# A minibinder at a β-strand of a Caballeronia methyltransferase

A tyrosine on a β-strand marks this site, offering a binder both backbone hydrogen bonds and an aromatic ring. It belongs to the target, a class I SAM-dependent methyltransferase from Caballeronia, of which the sequence may cover one domain.

Target sequence: MSWTAGYNNSVAYTTGFYQEQSPTYLNACLVMQRVAPPSIEKFTYCELGFGQGLTSLILAATHPQGDFYACDFNPVHVLAAASIRDEAKLSNLTLPENSFGELAQGKVELPMFDYITMHGIISWISDETRAQIVQFLKRYLKPGGVVQVSYNAMPGLAQVLPLRRSRRGYA

Starting 71-residue minibinder: MRKRDPDEPREETHVIVRRPDGGVDYLIVDDDDVPDDAMEQLLAALEEPAQPSGGEGVRNLNEINRERRRR

Co-folded model of the target and the binder:
Amino acid sequence: MSWTAGYNNSVAYTTGFYQEQSPTYLNACLVMQRVAPPSIEKFTYCELGFGQGLTSLILAATHPQGDFYACDFNPVHVLAAASIRDEAKLSNLTLPENSFGELAQGKVELPMFDYITMHGIISWISDETRAQIVQFLKRYLKPGGVVQVSYNAMPGLAQVLPLRRSRRGYA
Amino acid sequence: MRKRDPDEPREETHVIVRRPDGGVDYLIVDDDDVPDDAMEQLLAALEEPAQPSGGEGVRNLNEINRERRRR
């Protein structure tokens, strides 16, 4: 059972575009750490938990050389994003309609990915979904591939509930 | 952007690389926070199948670069 304090934040997490999910940003981070990043001349990319899909839609539109995939846990999000993709005539964004469990189990043919990103989901998902994400990463992340994980941390919220991060919660 | 609005939510970003030798590198972009349980499980799972010869399986790039600057 998810704890209720996170619902307001979960609605906000996936409604925008986040440059931290972009190949250019991620590659810059790695180069500054003297780590060889994937090539941006041609790459495969998967977003997990895309919500409204704005990040993947914009990235696919601005990176025609990229082969983009986006997966979400809510089939309503998949249908809505597919409508926008089709209206925009994007040919380089695949939105699987399969359940994430099916994807994690390898029941769908997907390529190996250079980038797998997730914004705002890791703190709100069940233990089962987190295990499925691990399965997905082990199955589909290329050697040399990059995973990005980000989440919101409100400065004052952590101080108000200091034990929340280390506990299972109430509900 | 030289200044940050103090009321803006802070985002913490981890960047993880699966090394070709089977190990894992990670970077905490925004600050020095220790990975929480979910992130620790993810890092351990990505390291798995082959043990890298003579090296750590999981490396913290923040710490490596901090040590490099001290030299």

All structures and binding effects described here come from computation and are not experimental observations.

The binder's first strand, residues 10 to 18, pairs with the target between Gly144 and Ala153, including that tyrosine, Tyr151. Its first helix lies along target Val134 and Leu137, while its second strand and second helix meet target Gln33. Each trial mutates the best design so far, called the template, and is compared with it.

## The ends of the pairing strand

Trial 1 combines R18F and N65K, and predicted binding is greatly reduced. In the template, binder Arg18 hydrogen-bonds to the target backbone at Leu141, Gly144 and Gly145, and binder Asn65 bonds to target Gln33. The variant cannot be placed reliably. Phenylalanine lacks arginine's side-chain donors, a plausible cost, but either mutation could be responsible.

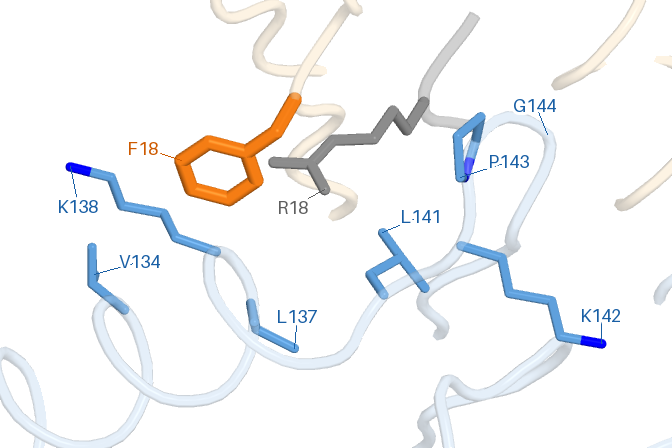
R18F overlaid on the earlier pose near target Leu141 and Pro143, with the old side chain gray, the new one orange and target residues blue. In every panel, a dashed line is a polar contact in that particular model; the text counts only contacts that most of the models share.

Trial 2, R10Y with E12I, improves predicted binding and becomes the template. Both positions keep their backbone pairing. Binder Tyr10 adds packing against target Ala153, while binder Ile12 rests on target Tyr151 without glutamate's extra hydrogen bond. Nonpolar contact may suit this patch, although the mutations are not separated here. The gain comes despite a lost salt bridge between binder Glu48 and target Lys138.

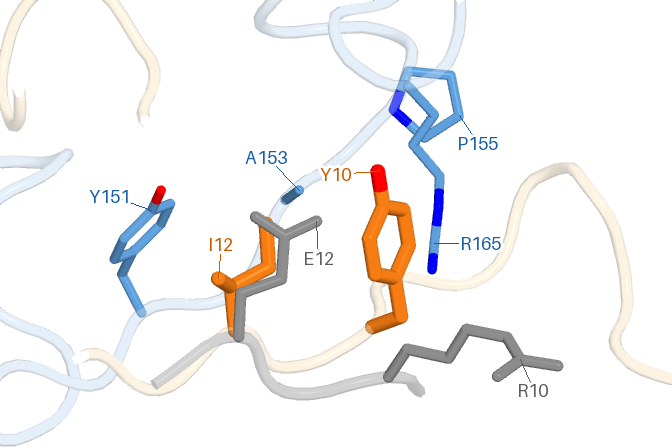
E12I and R10Y with target Tyr151, Ala153 and Pro155.

## The second strand and first helix

In trial 3, L27F leaves predicted binding unchanged and is not kept. On the binder's second strand, leucine reaches target Gln33, whereas phenylalanine also covers Cys29 and Leu30. Contacts rearrange nearby, with binder Leu61 leaving target Val35, which may offset the added packing.

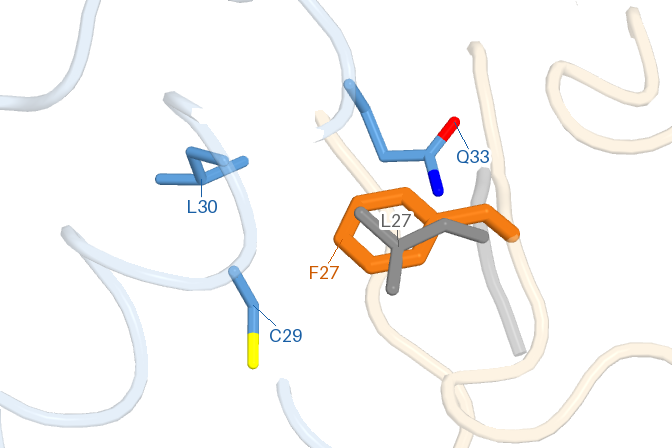
L27F beside target Cys29, Leu30 and Gln33.

Trial 4 introduces L27M and P35M and scores level with the template, which stays. Binder Met27 gains the same target neighbors as phenylalanine did. The pose shifts, and binder loop position 35 trades a glancing contact with target Arg164 for one with Tyr151. Wider coverage from position 27 again brings no evident benefit.

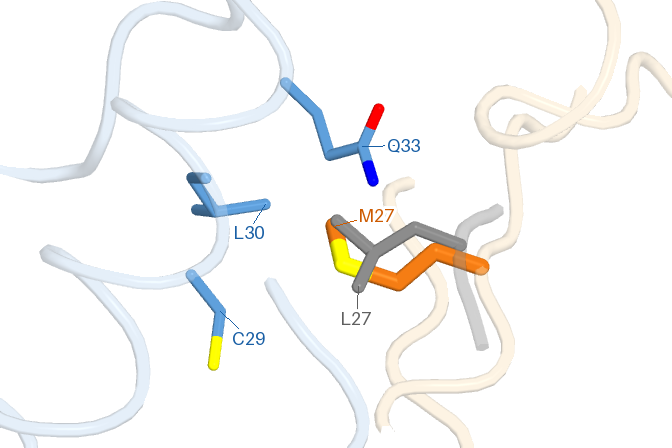
L27M beside target Cys29, Leu30 and Gln33.

With P49L alone, trial 5 scores above the template and replaces it. Proline in the binder's first helix has no stable target contact, but leucine lies against target Leu137. The pose adjusts, and binder Ala50 meets target Lys138. The gain plausibly reflects new hydrophobic packing, the removal of a residue poorly suited to helices, or both.

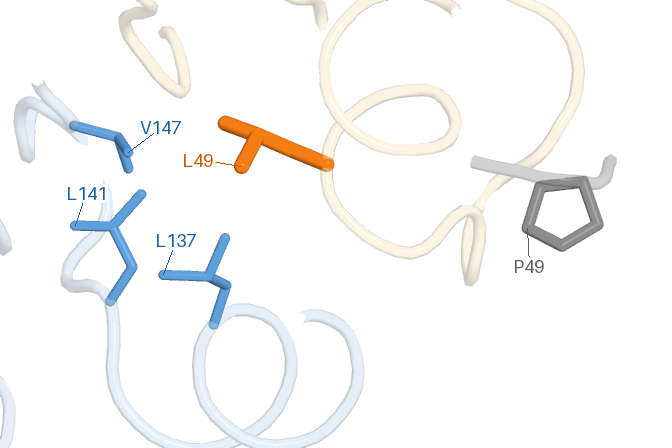
P49L near target Leu137, Leu141 and Val147, with the old binder overlaid on the new pose.

## Along the pairing strand

Trial 6 pairs the reversion Y10R with E47D; predicted binding is unchanged, as is the template. Binder Arg10 keeps the backbone bond to target Ala153 but loses tyrosine's packing, and binder position 47 gives up a marginal contact with target Val134. This suggests that Ile12 matters more than Tyr10 in the binder's trial 2 gain.

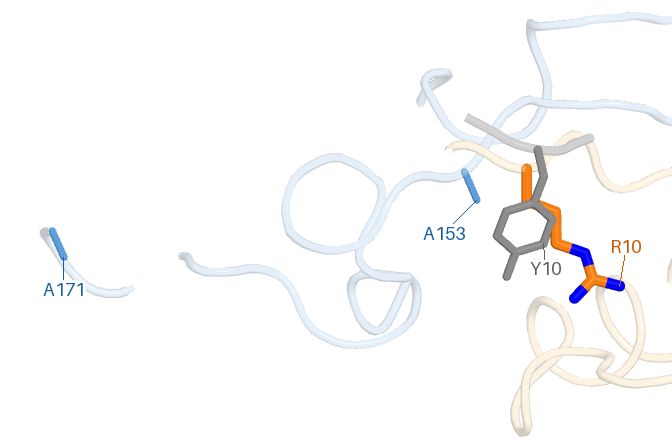
Y10R with target Ala153 and Ala171.

Y10R and H14W, in trial 7, score about the same as the template and are set aside. Binder His14 hydrogen-bonds to target Tyr151 and sits against it, while tryptophan retains only the backbone pairing with target Val149. New packing by binder Val15 against target Leu26 and Leu30 may compensate.

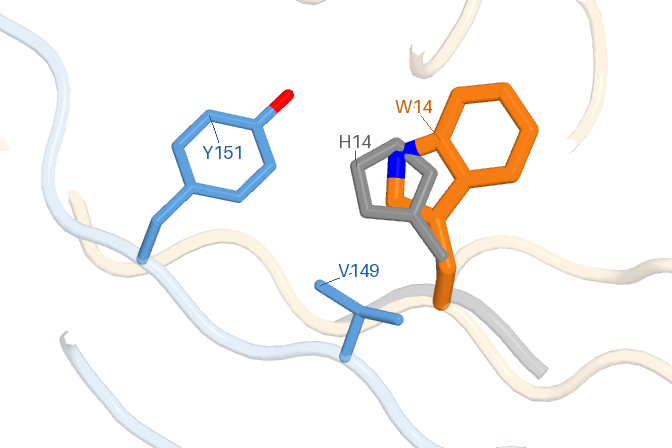
H14W with target Val149 and Tyr151.

Trial 8 makes I12Y and D25F and scores far below the template. Binder Tyr12 keeps isoleucine's contacts with target Tyr151 and Ala153. On the second strand, binder Asp25 only grazes target Val35, whereas phenylalanine presses against Leu30, Gln33 and Val35. The pose shifts and both binder helices lose contacts, so added bulk may displace the binder, though neither ring can be singled out.

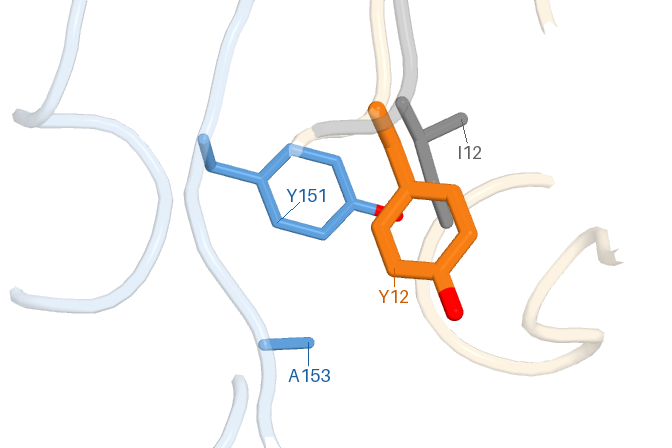
I12Y with target Tyr151 and Ala153.

In trial 9, H14L with V15S sharply reduces predicted binding. Binder Leu14 packs against target Val149 but loses histidine's interactions with Tyr151. Binder Ser15, like valine, makes only faint contacts, now putting a hydroxyl near nonpolar target Leu26 and Val147. Because trial 7 tolerates the same loss at Tyr151, the serine or the accompanying shift in pose may be the larger problem.

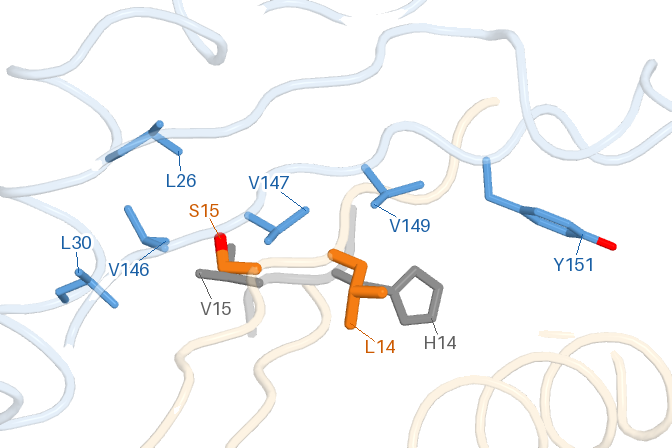
H14L and V15S among target Leu26, Leu30, Val147, Val149 and Tyr151.

Trial 10 tests E8R and V15M, with no appreciable change in predicted binding, and neither is retained. Binder Met15 reaches target Leu26, Cys29 and Leu30 more fully than valine, and binder loop position 8, previously free, brushes target Ala153 and Pro155. Position 15 appears to accept a longer hydrophobic side chain without needing one.

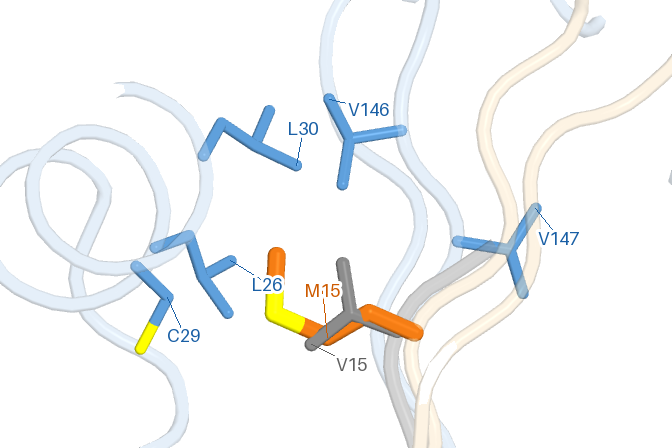
V15M facing target Leu26, Cys29 and Leu30.

R18G and L27E together reduce predicted binding in trial 11. Glycine loses binder Arg18's hydrogen bonds and packing along the target's Leu141 to Gly145 segment, and binder Leu49 leaves target Leu137. Binder Glu27 keeps contact with target Gln33 and adds a hydrogen bond. A loosened strand end is the likelier cause, although the new charge may also cost something.

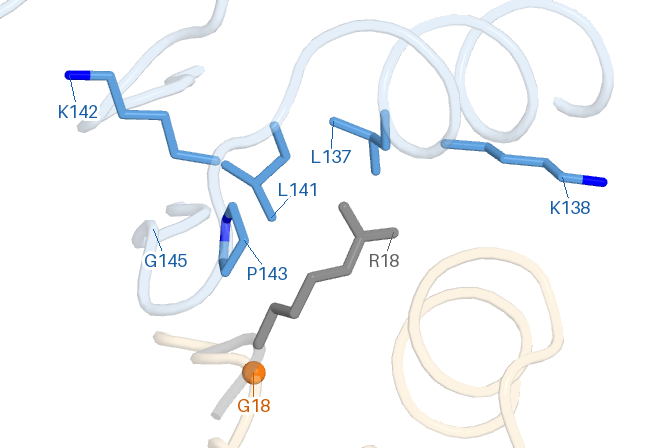
R18G near target Leu141, Pro143 and Gly145.

## The strand's flanks and the second helix

Trial 12, E11Q with L46I, matches the template without replacing it. Binder Glu11 lies close to the like-charged target Glu20; glutamine hydrogen-bonds to that residue and keeps the bond to target His119. Binder Ile46 adds target Val134 to leucine's contact with Leu137. These favorable-looking contacts do not explain the flat result.

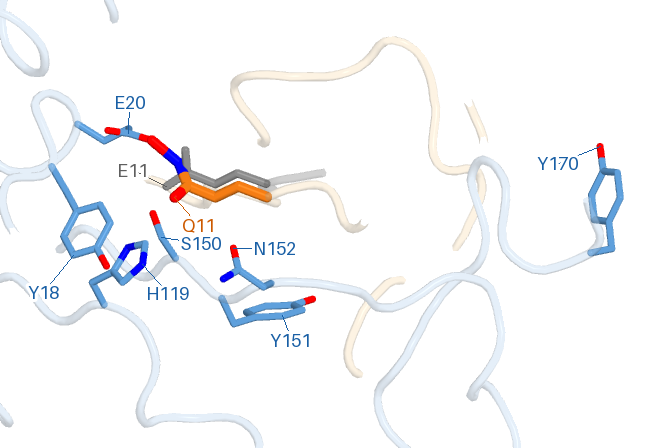
E11Q among target Glu20, His119 and Ser150.

After V17R and V29E in trial 13, predicted binding is unchanged and the template stands. Binder Arg17 keeps valine's contact with target Leu30, extends to Val35 and Gly144, and bonds to the backbone of Ala36. Binder loop position 29 adds target Tyr25 to its Cys29 contact. However, binder Leu27 and Asn65 lose interactions with target Gln33, possibly canceling the gains.

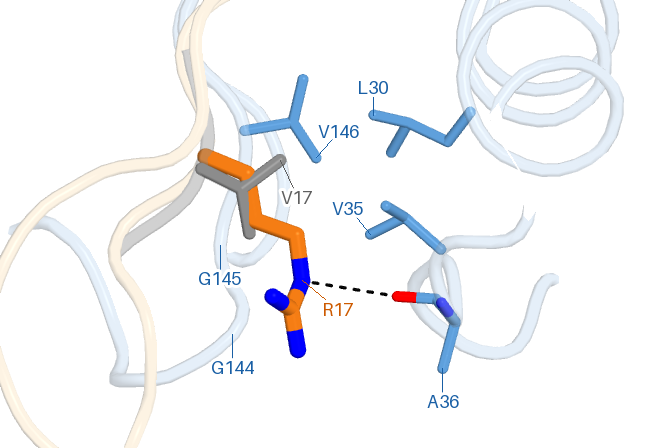
V17R with target Leu30, Val35, Ala36 and Gly144.

Trial 14 carries E8D and N65L and scores below the template. Neither acidic residue at binder position 8 holds a stable target contact. In the second helix, binder Leu65 loses asparagine's hydrogen bond and only skims target Gln33, making this nonpolar replacement the more likely cause.

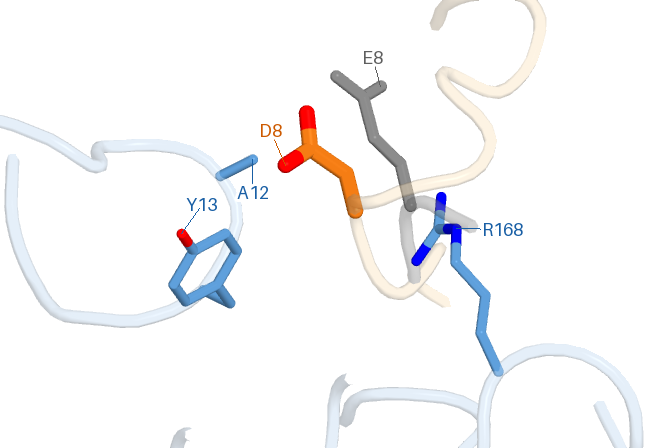
E8D with target Ala12, Tyr13 and Arg168.

In trial 15, E8D with R19K leaves predicted binding where it was, and neither is kept. Binder Asp8 again has no steady partner, and binder Lys19, like arginine, scarcely reaches target Gly144. The tolerance of E8D here further implicates N65L in the preceding trial.

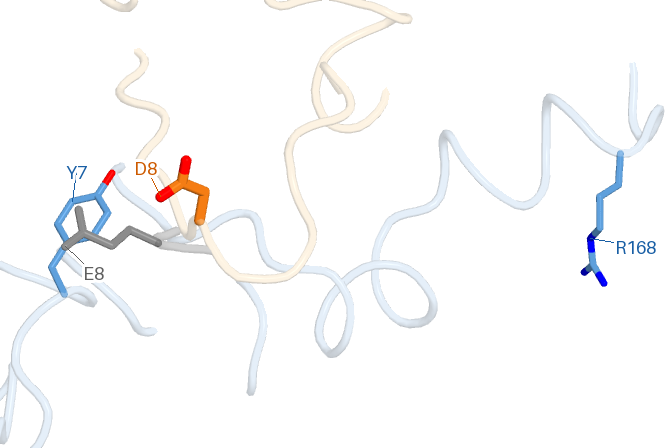
E8D with target Tyr7 and Arg168.

Trial 16 joins E11H and N65R and scores on a par with the template, which remains. Binder His11 leaves target His119, instead touching Glu20 and bonding to Asn152. Binder Arg65 loses the hydrogen bond to target Gln33. That bond therefore seems dispensable in this combination, and leucine's apparent cost may relate more to its lack of polarity.

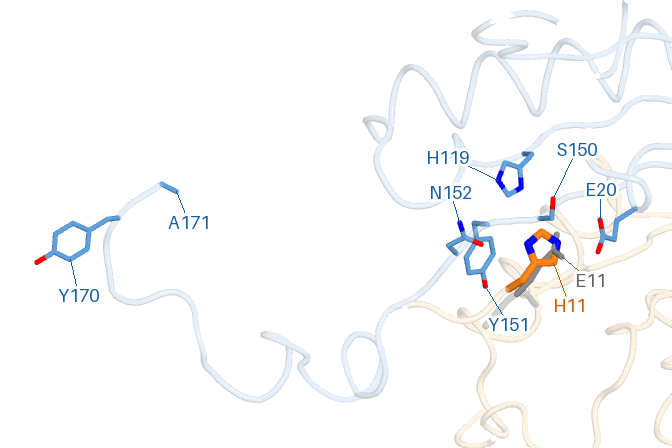
E11H among target Glu20, His119 and Asn152.

P9I and E11N, in trial 17, leave predicted binding unchanged and are not adopted. In the binder's loop, Ile9 adds target Asn152 to proline's contact with Met154. Binder Asn11 bonds to target Asn152 instead of His119, while binder Thr13 loses its bond to target Ser150. Removing the negative charge at position 11 again appears insufficient.

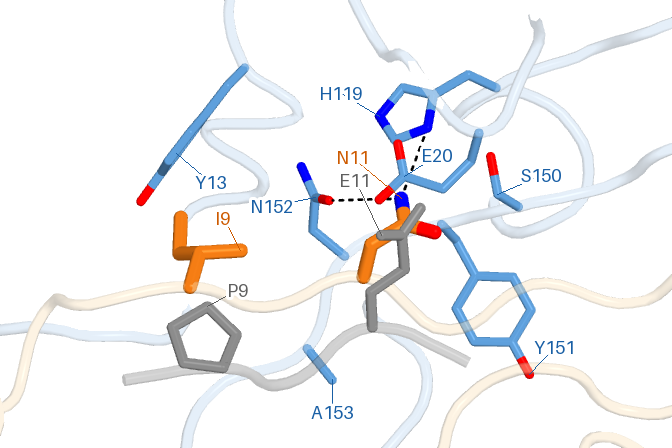
E11N and P9I near target Glu20, His119 and Asn152.

Trial 18 combines E11I with L27F, and predicted binding is improved, so both are kept. Binder Ile11 replaces glutamate's hydrogen bond and charge repulsion with packing against target Tyr18, Glu20 and His119. Binder Phe27 spans target Cys29, Leu30 and Gln33, and the pose shifts. Since L27F alone is neutral on an earlier template, nonpolar packing at position 11 is the likelier source, although the mutations may cooperate.

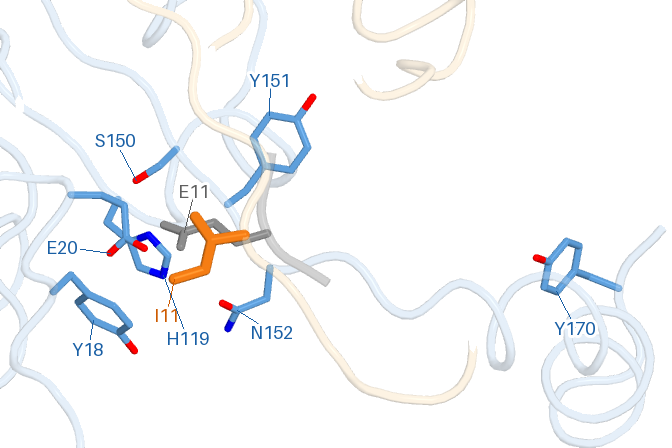
E11I among target Tyr18, Glu20 and His119.

## The whole interface

The best design comes from trial 18 and carries R10Y, E11I, E12I, L27F and P49L. It scores far above the starting design, and its interface is predicted with confidence.

Final sequence: MRKRDPDEPYIITHVIVRRPDGGVDYFIVDDDDVPDDAMEQLLAALEELAQPSGGEGVRNLNEINRERRRR

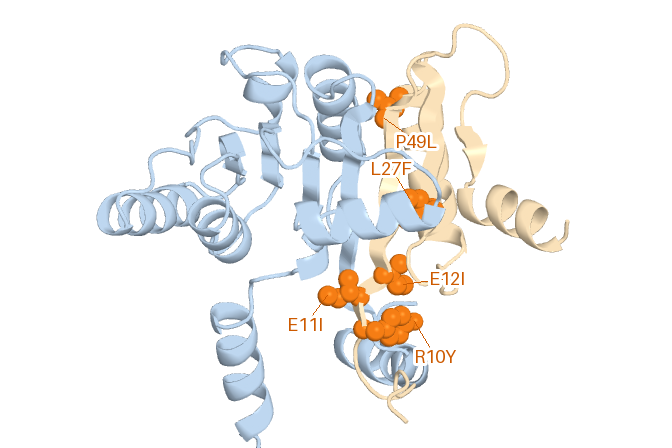
The final complex, with the target pale blue, the binder pale orange and side chains that differ from the start as orange spheres.

The predictions favor a binder strand whose positions 10, 12, 14, 16 and 18 pair with the target backbone from Ala153 to Gly144. They favor isoleucine at binder position 11, facing target Tyr18, Glu20 and His119, and at position 12, against target Tyr151, although neither is tested alone. The clearest single gain is binder Leu49, which lies against target Leu137. Binder Arg18 appears worth preserving for its hydrogen bonds, as do a hydrophobic residue at position 15 and a polar one at 65. Binder position 10 accepts tyrosine or arginine, and 27 accepts leucine, methionine or phenylalanine.

The predictions disfavor combinations that remove binder Arg18, place aromatic rings at both 12 and 25, pair leucine at 14 with serine at 15, or put leucine at 65. Extra contacts around target Cys29 and Leu30 do not by themselves improve predicted binding.